# Tuning a minibinder against amicyanin

The target is amicyanin from Nocardiaceae, and the starting design is a helical minibinder of 83 residues. Nothing here is measured: every structure and outcome comes from a model that predicts protein structures.

Target sequence: MKALGLLAALSITLAATACSTSTTPAAPAEPAAENQVTVADRMFTPQSLTITAGETVTWVFADRAMAHNVVADDKSFRSELMQSGQFTHTFDTAGTYTYHCTPHPDMTATIIVEP

Starting design: SSSDDEEEAYRFAKRLSRRNGVSLDLLMLIYVNVKKAVDNGGGEDEESINIDLTDDYRSEVTEAQLRRFIRRILRFIRRLRRR

This is the structural model for those sequences.
């Protein structure tokens, strides 16, 4: 009769197994806002952003410990050095625009502008 | 022009960092705060500028060193503005 008790435990494990289908919804994080780049921790996040020509990108500065800026490699846009606040740029021409931070030259990112 | 100011500030801060053995990031933070004070119509001298430092930066420099860096960067900003 003890074998039937194990069958009841097995049915419980099937419920646990169904829980182990473990859909991990926390992994897919949505970007906070469209056409927005966060500037902090020696990073531009996201490091690659795709927009349509005529759209505006907003860089949101949020670093208490370091000053950053946004400097286009082709010199078409440039922000001041900031710890907090925002910088915006409107991209009217399709293309790929790489940029960096002046005091952190290895801190790089890209805006892809589609027609 | 103003478009070159951050590059010049970066080069200046690099020299100051090497000569004084203080972090570049601290000097760039000082630059941003001094520039903000001057842009807001303040910054008559290094005593008129207050900078909120993280604990790590507070351990890196004395108050006297901080005031000397503020004065040096203030003079640098004033020189840029006269051009």
């Amino acid at each position: 009769m003890k074998a039937l008790g194990l069958l009841a435990a097995l049915s419980i494990t099937l419920a646990a197994t169904a829980c182990s289908t473990s859909t991990t919804p926390a992994a897919p994080a949505e970007p906070a806002a469209e056409n927005q780049v966060t500037v902090a921790d020696r990073m531009f996040t996201p490091q690659s952003l795709t927009i349509t020509a005529g759209e505006t990108v907003t860089w949101v500065f949020a670093d208490r410990a370091m000053a950053h800026n946004v400097v286009a490699d082709d010199k078409s846009f440039r922000s001041e050095l900031m710890q907090s606040g925002q910088f915006t740029h409107t991209f009217d021409t399709a293309g790929t625009y790489t940029y960096h931070c002046t005091p952190h030259p290895d801190m790089t990112a890209t805006i892809i502008v589609e027609p | 022009s103003s478009s070159d100011d951050e590059e010049e500030a970066y080069r200046f801060a690099k020299r100051l960092s090497r000569r004084n053995g203080v972090s570049l990031d601290l000097l760039m933070l000082i630059y941003v705060n001094v520039k903000k004070a001057v842009d807001n119509g303040g910054g008559e001298d290094e005593e008129s500028i207050n900078i909120d430092l993280t604990d790590d930066y507070r351990s890196e420099v004395t108050e006297a060193q901080l005031r000397r860096f503020i004065r040096r960067i203030l003079r640098f900003i004033r020189r840029l503005r006269r051009r």

The binder rests against a patch of target loops, mainly through its second helix. Along that helix, Met28, Tyr31 and Val32 gather around the target's Leu81, Asp25 reaches the target's Arg42, Met66 and His104, and Leu29 and Asn33 meet the target's Gln83. From the first helix, Tyr10 lies against the target's Thr102 and Pro103, while Tyr57 in the third hydrogen bonds to the target's Ala65. Salt bridges join binder Lys35 to target Glu80 and binder Asp52 to target Arg64. The binder's Glu6 and Asp39 also sit near Glu80, despite sharing its negative charge.

Each trial makes one swap in the working design, meaning the best binder so far, and is compared with it.

1. Tyr57→Glu replaces the third-helix residue that hydrogen bonds to the backbone of the target's Ala65. The variant is predicted to bind more weakly and is set aside. Glutamate only grazes Ala65, and its charged tip is probably a poor partner for this small, nonpolar residue.

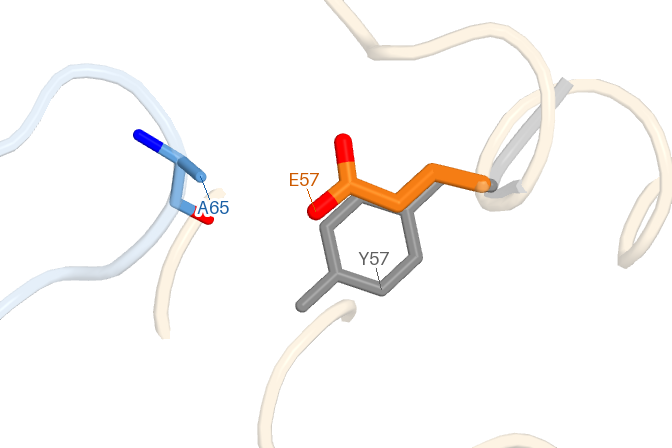
Tyr57→Glu beside target Ala65, with the old binder overlaid on the new pose, the old side chain in gray, the new one in orange and the target's residue in blue. Here and below, any dashes link polar atoms that lie close in one sampled model; only those that persist from model to model count as bonds in the text.

2. Tyr10→Trp enlarges the first-helix ring that lies against the target's Thr102 and Pro103. The design ranks about the same, so tyrosine stays. Tryptophan keeps both contacts and extends to the target's Pro105, but covering that extra surface seems to bring no net benefit.

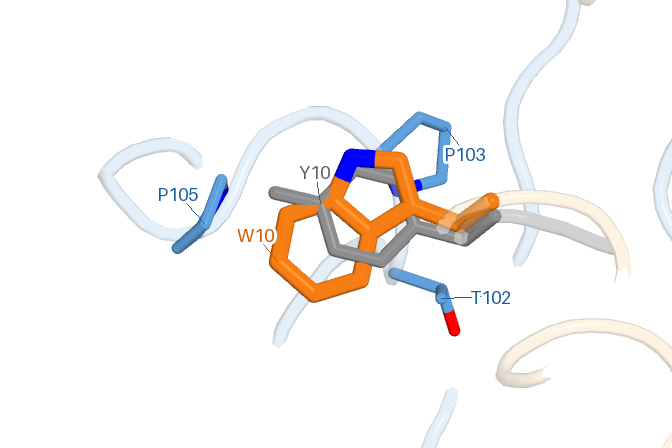
Tyr10→Trp with target Thr102, Pro103 and Pro105.

3. Leu24→Phe alters a second-helix residue that just brushes the target's Pro103. This swap is expected to reduce affinity and is dropped. The ring does settle against Pro103, and the binder's Glu6 gains a salt bridge to target Arg78 and a hydrogen bond to the backbone of target Leu81. These added contacts do not explain the decline.

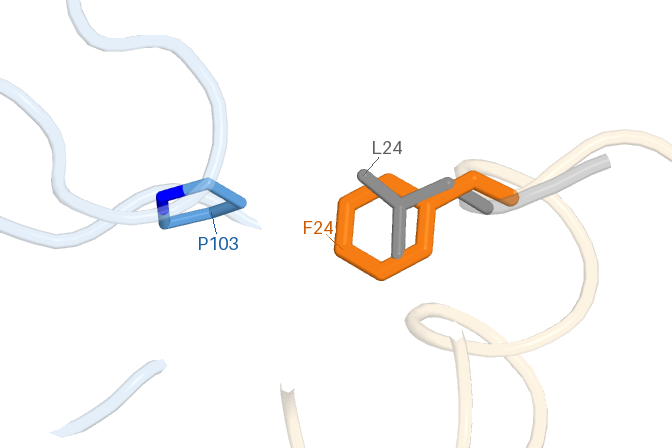
Leu24→Phe next to target Pro103.

4. Asp25→Thr removes a second-helix carboxylate that forms a salt bridge with the target's Arg42, hydrogen bonds to His104 and leans on Met66. The result ranks lower, and aspartate remains. The binder adopts a different pose, with threonine against the target's Leu81 and Thr102. This suggests that aspartate's polar contacts help set where the helix sits.

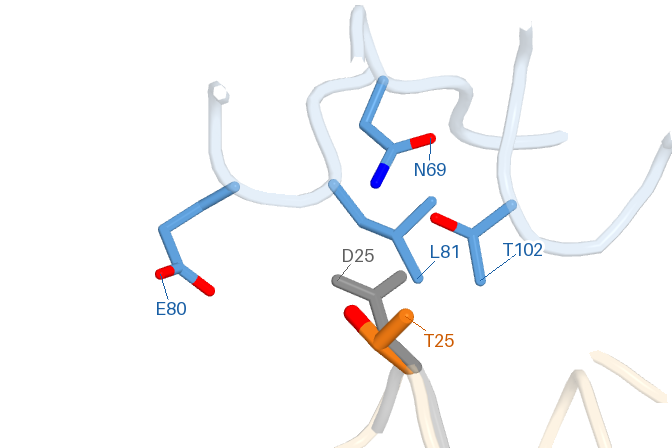
Asp25→Thr with target Asn69, Glu80, Leu81 and Thr102, the old binder superimposed on the new pose.

5. Tyr10→Ile trades the ring on the target's Thr102 and Pro103 for a branched aliphatic side chain. Predicted binding is essentially unchanged, and the swap is not adopted. Isoleucine touches the target's Leu81 and Thr102. Meanwhile, the binder's Glu6 and Glu7 form salt bridges with target Arg78, and Glu6 hydrogen bonds to the Leu81 backbone. These gains may offset the loss of the ring on Pro103.

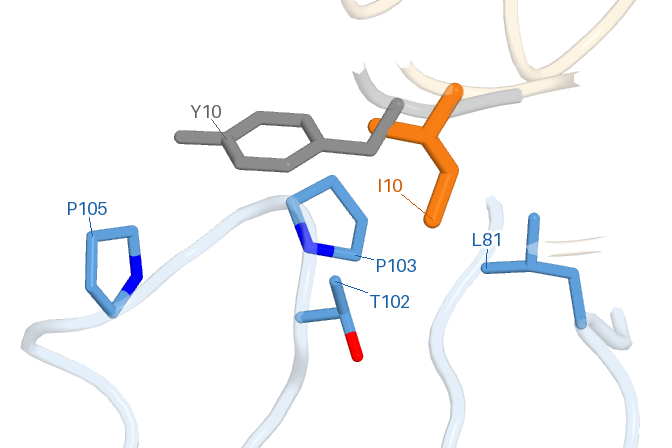
Tyr10→Ile among target Leu81, Thr102, Pro103 and Pro105.

6. Tyr10→Ser puts a small polar residue in place of the same ring over the target's Thr102 and Pro103. The variant is expected to be a weaker binder and is discarded. Serine hardly reaches either residue, so it probably leaves too much of this surface uncovered.

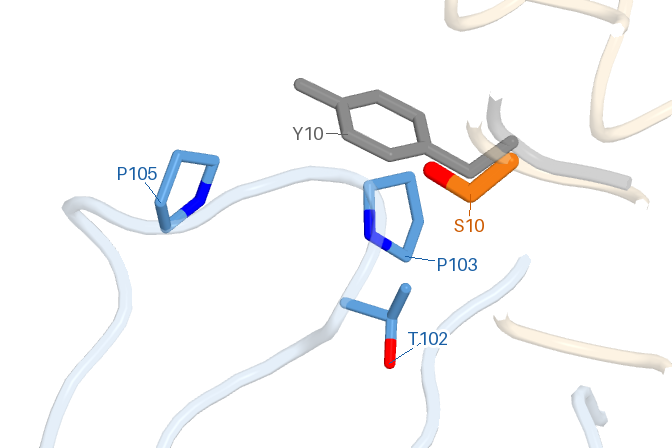
Tyr10→Ser facing target Thr102, Pro103 and Pro105.

7. Tyr10→Phe removes only the hydroxyl from the side chain resting on the target's Thr102 and Pro103. The design ranks lower, leaving tyrosine in place. Phenylalanine meets the same residues, so the contacts offer no explanation. Nor can the hydroxyl be essential, since tryptophan and isoleucine both manage without it.

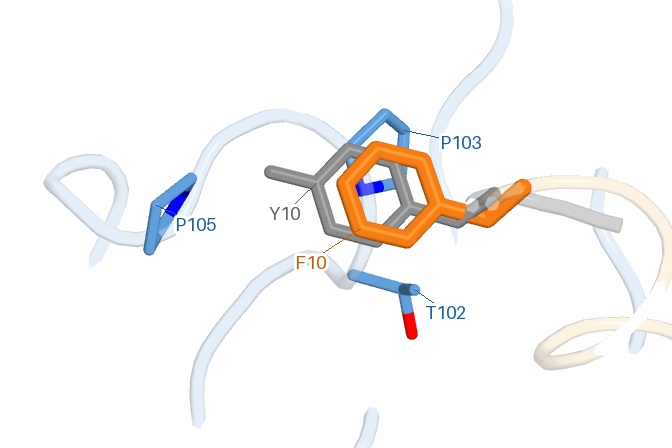
Tyr10→Phe alongside target Thr102, Pro103 and Pro105.

8. Asp4→Glu lengthens an acidic residue in the binder's opening loop, in faint contact with the target's Arg78. The variant is predicted to bind more weakly and is not kept. Glutamate makes no consistent contact with the target. Its extra methylene may carry the charge away from Arg78, though so faint an original contact is thin evidence.

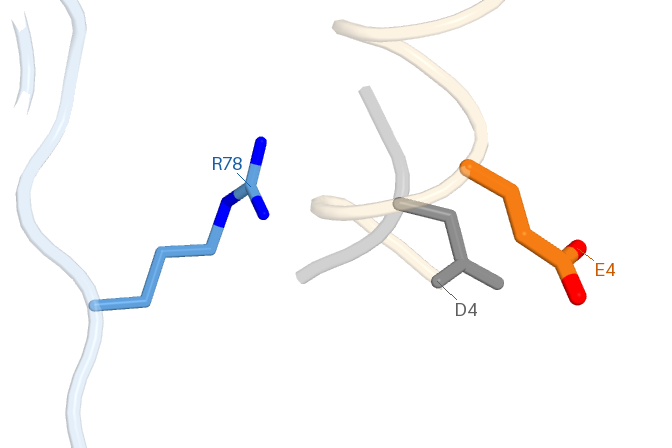
Asp4→Glu shown with target Arg78.

9. Tyr31→Leu replaces a second-helix aromatic that presses against the target's Leu81. This is expected to reduce affinity sharply, so tyrosine stays. The model can no longer place the binder with confidence, leaving no new contacts to interpret. Tyrosine's broad ring may give Leu81 a surface that the smaller leucine cannot supply, hydrophobic though it is.

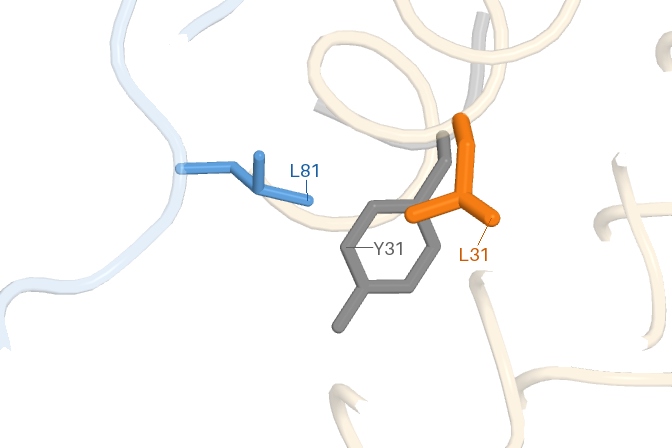
Tyr31→Leu with target Leu81.

10. Ser3→Phe changes an opening-loop residue linked to the target's Arg78 by a backbone hydrogen bond. The variant is predicted to bind more tightly and becomes the working design. Phenylalanine now lies against Arg78 in place of that bond. Aromatic rings pair well with arginine's flat, charged head and its aliphatic stalk, which may account for the gain.

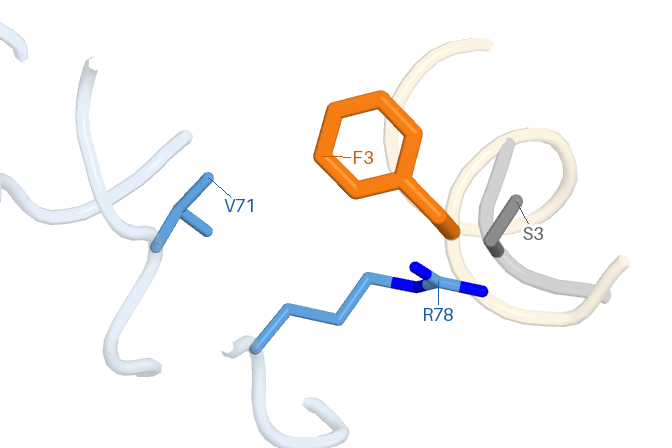
Ser3→Phe with target Val71 and Arg78.

11. Glu7→Arg, made with Phe3 in place, reverses the charge of a first-helix residue that skims the target's Thr102. The design ranks far lower and is dropped. Arginine finds no lasting partner, and the binder's Asp39 is no longer close to target Glu80. Those changes hardly explain so large a fall, although repulsion between the new arginine and the target's Arg78 is one possibility.

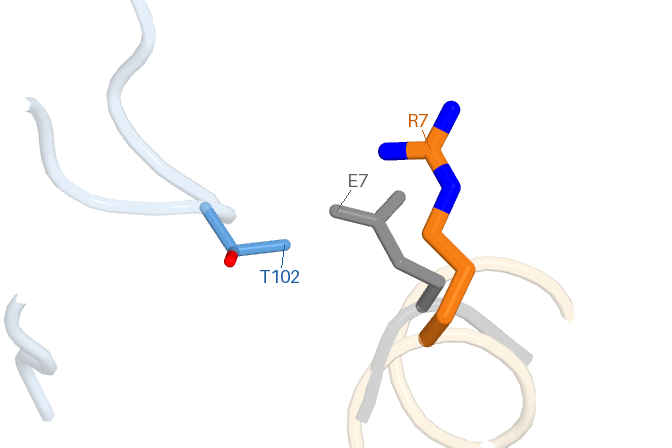
Glu7→Arg shown with target Thr102.

12. Leu29→Trp puts a large ring on the second helix, where leucine now touches the target's Ala65 and Gln83. The variant is expected to be a much weaker binder and is set aside. No reliable arrangement of the complex emerges. A likely reason is that tryptophan is too bulky for the space between these target loops.

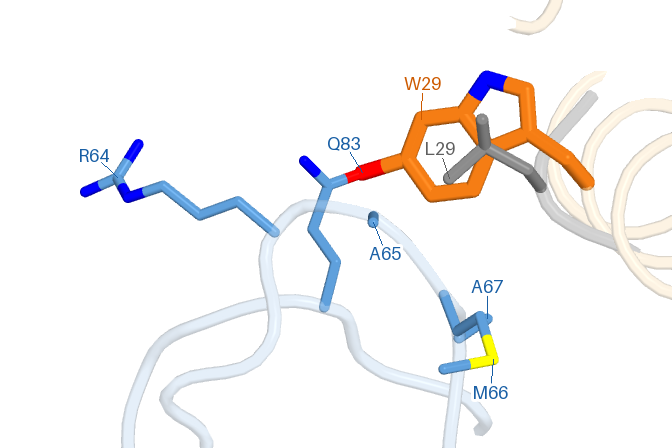
Leu29→Trp with target Arg64, Ala65, Met66, Ala67 and Gln83.

13. Asp25→Asn neutralizes a residue that, in the working design, rests on the target's Met66 and hydrogen bonds to His104. The swap is expected to reduce affinity, and aspartate is retained. Asparagine preserves both contacts with almost the same shape, which points to the charge. Attraction to the target's Arg42 may matter even without a direct salt bridge.

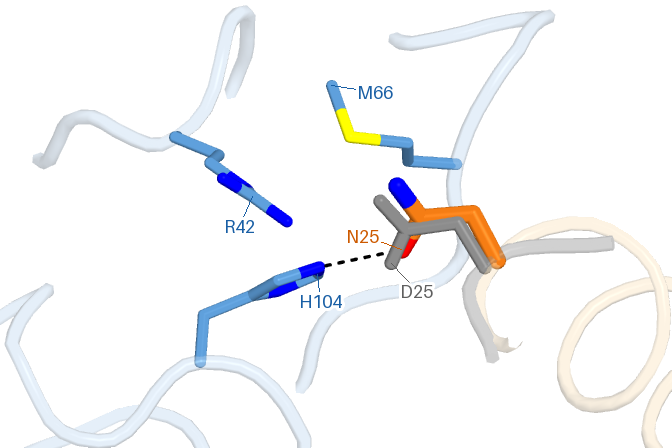
Asp25→Asn among target Arg42, Met66 and His104.

14. Tyr57→Ile replaces the ring that leans on the target's Ala65 and hydrogen bonds to its backbone. The variant ranks about level with the working design, which keeps tyrosine. Isoleucine holds the Ala65 contact without the bond. Elsewhere, binder Leu29 gains target Met66 and Ala67, binder Thr54 gains target Arg64, and binder Val32 loses Ala67. Set beside the glutamate result, this suggests that snug contact here matters more than the hydrogen bond.

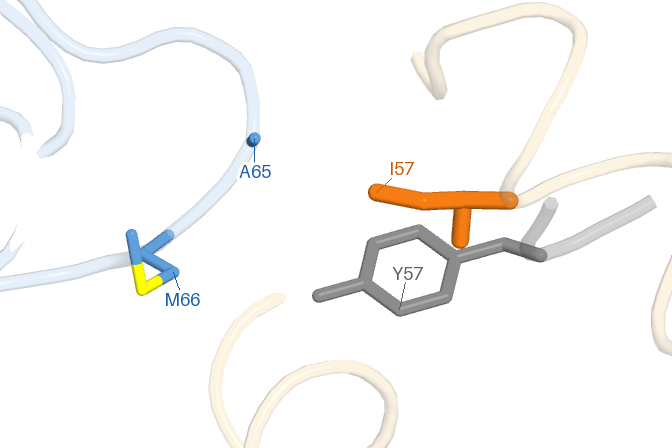
Tyr57→Ile beside target Ala65 and Met66.

15. Thr54→Ser trims a methyl group from a binder loop residue that lightly touches the target's Ala65. The variant is predicted to bind more weakly, so threonine stays. Serine has no persistent contact with the target. The methyl may add a little packing or help the loop hold its shape.

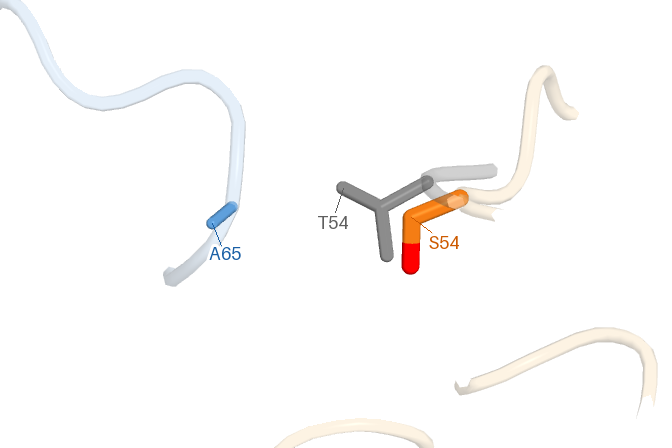
Thr54→Ser shown with target Ala65.

16. Leu29→Ile moves the branch point of the side chain lying against the target's Ala65 and Gln83. The swap is expected to enhance affinity and joins Phe3 in the working design. Isoleucine keeps both contacts and adds the target's Met66, while binder Val32 loses touch with target Ala67. The two residues are the same size, so the benefit probably comes from a closer match in shape.

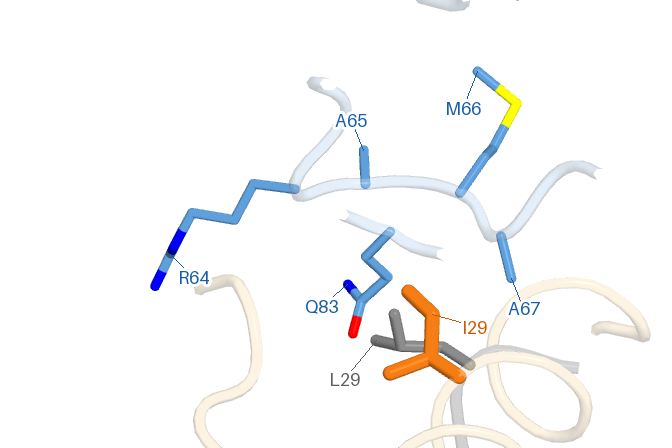
Leu29→Ile with target Arg64, Ala65, Met66, Ala67 and Gln83.

17. Val32→Glu introduces a charge on the second helix, where valine sits against the target's Leu81. The design ranks far lower and is discarded. The model settles on no dependable pose. Burying a carboxylate against leucine would strip away its water without offering a polar partner, which is a plausible cause.

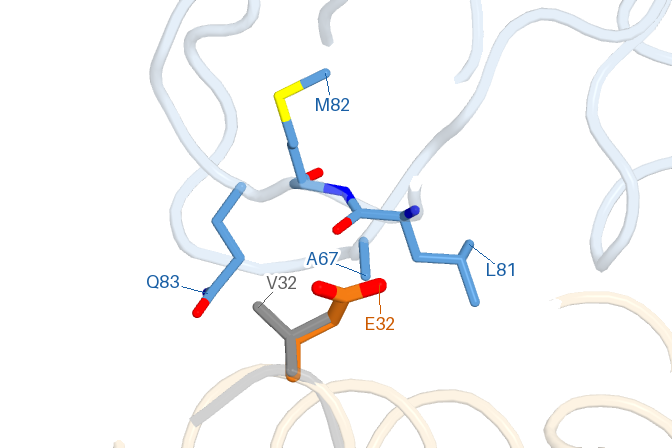
Val32→Glu with target Ala67, Leu81, Met82 and Gln83, the variant overlaid on the earlier design's pose.

18. Met28→Glu replaces the flexible, nonpolar second-helix residue resting on the target's Pro103. The variant is predicted to bind much more weakly, and methionine remains. The binder's placement is again too uncertain to read. Proline's hydrocarbon ring probably needs a nonpolar neighbor and offers nothing to satisfy a charge.

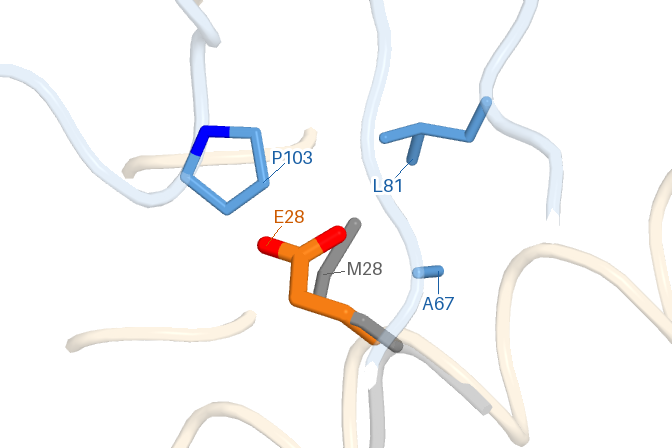
Met28→Glu with target Ala67, Leu81 and Pro103.

19. Val32→Leu adds a carbon to the side chain against the target's Leu81 while keeping it hydrophobic. The result is expected to be a far weaker binder and is not carried forward. Leucine touches the target's Leu81 and Gln83, but binder Ile29 loses target Ala65, binder Asn33 loses its hydrogen bond to Gln83, and binder Asp52 loses its salt bridge to target Arg64. The longer side chain seems to prop this side of the interface open.

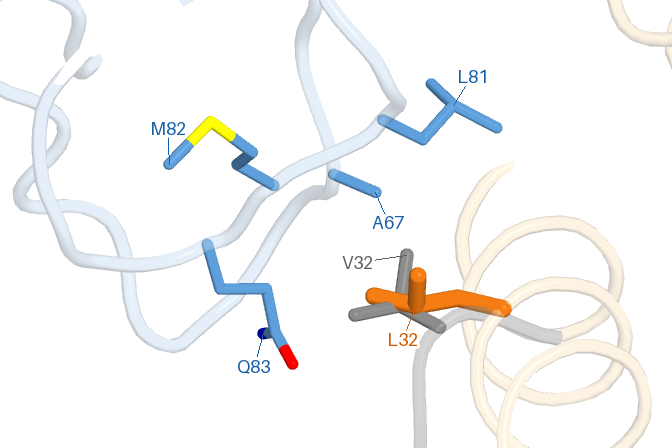
Val32→Leu among target Ala67, Leu81, Met82 and Gln83.

The best design overall carries Ser3→Phe + Leu29→Ile. It ranks far higher than the starting design, and its interface is predicted with confidence. In this last model, the binder's Asp4 lies against the target's Arg78 and forms a salt bridge with it, while Phe3 is no longer a clear contact, so the reason for phenylalanine's benefit remains uncertain.

Final design: SSFDDEEEAYRFAKRLSRRNGVSLDLLMIIYVNVKKAVDNGGGEDEESINIDLTDDYRSEVTEAQLRRFIRRILRFIRRLRRR

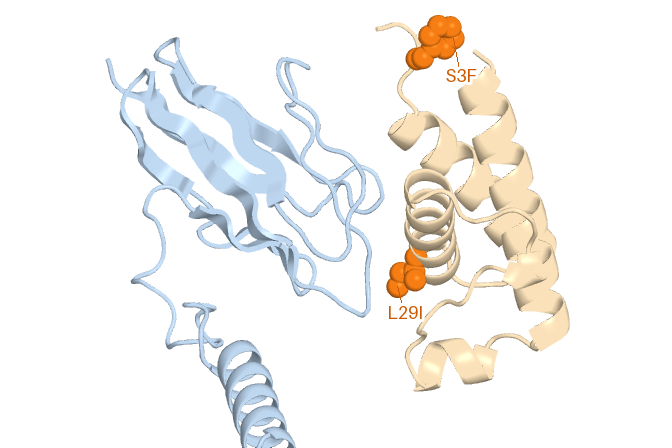
The whole final complex, with the target in pale blue, the binder in pale orange and the changed side chains, Phe3 and Ile29, as orange spheres.

So what does this target want from a binder? The predictions favor a closely fitted, largely nonpolar face on the second helix: methionine at 28 against the target's Pro103, with tyrosine at 31 and a compact valine at 32 against the target's Leu81. At 29, they prefer isoleucine, which reaches the target's Ala65, Met66 and Gln83. At 25, they favor negatively charged aspartate near the target's His104 over either neutral replacement. The polar links from binder Asn33, Lys35 and Asp52 to target Gln83, Glu80 and Arg64, respectively, appear in both the first and final designs, though no swap tests them directly.

Around this core, the predictions allow some choice. Binder position 10 accepts tyrosine, tryptophan or isoleucine, but fares worse with serine or phenylalanine. Position 57 accepts tyrosine or isoleucine against the target's Ala65, but fares worse with glutamate. Near the target's Arg78, the favored binder residues are Phe3 and Asp4, while Leu24 and Thr54 each outrank the one alternative tried. Above all, the predictions argue against a negative charge at 28 or 32, extra bulk at 29 or 32, trading the ring at 31 for leucine, and reversing the charge at 7.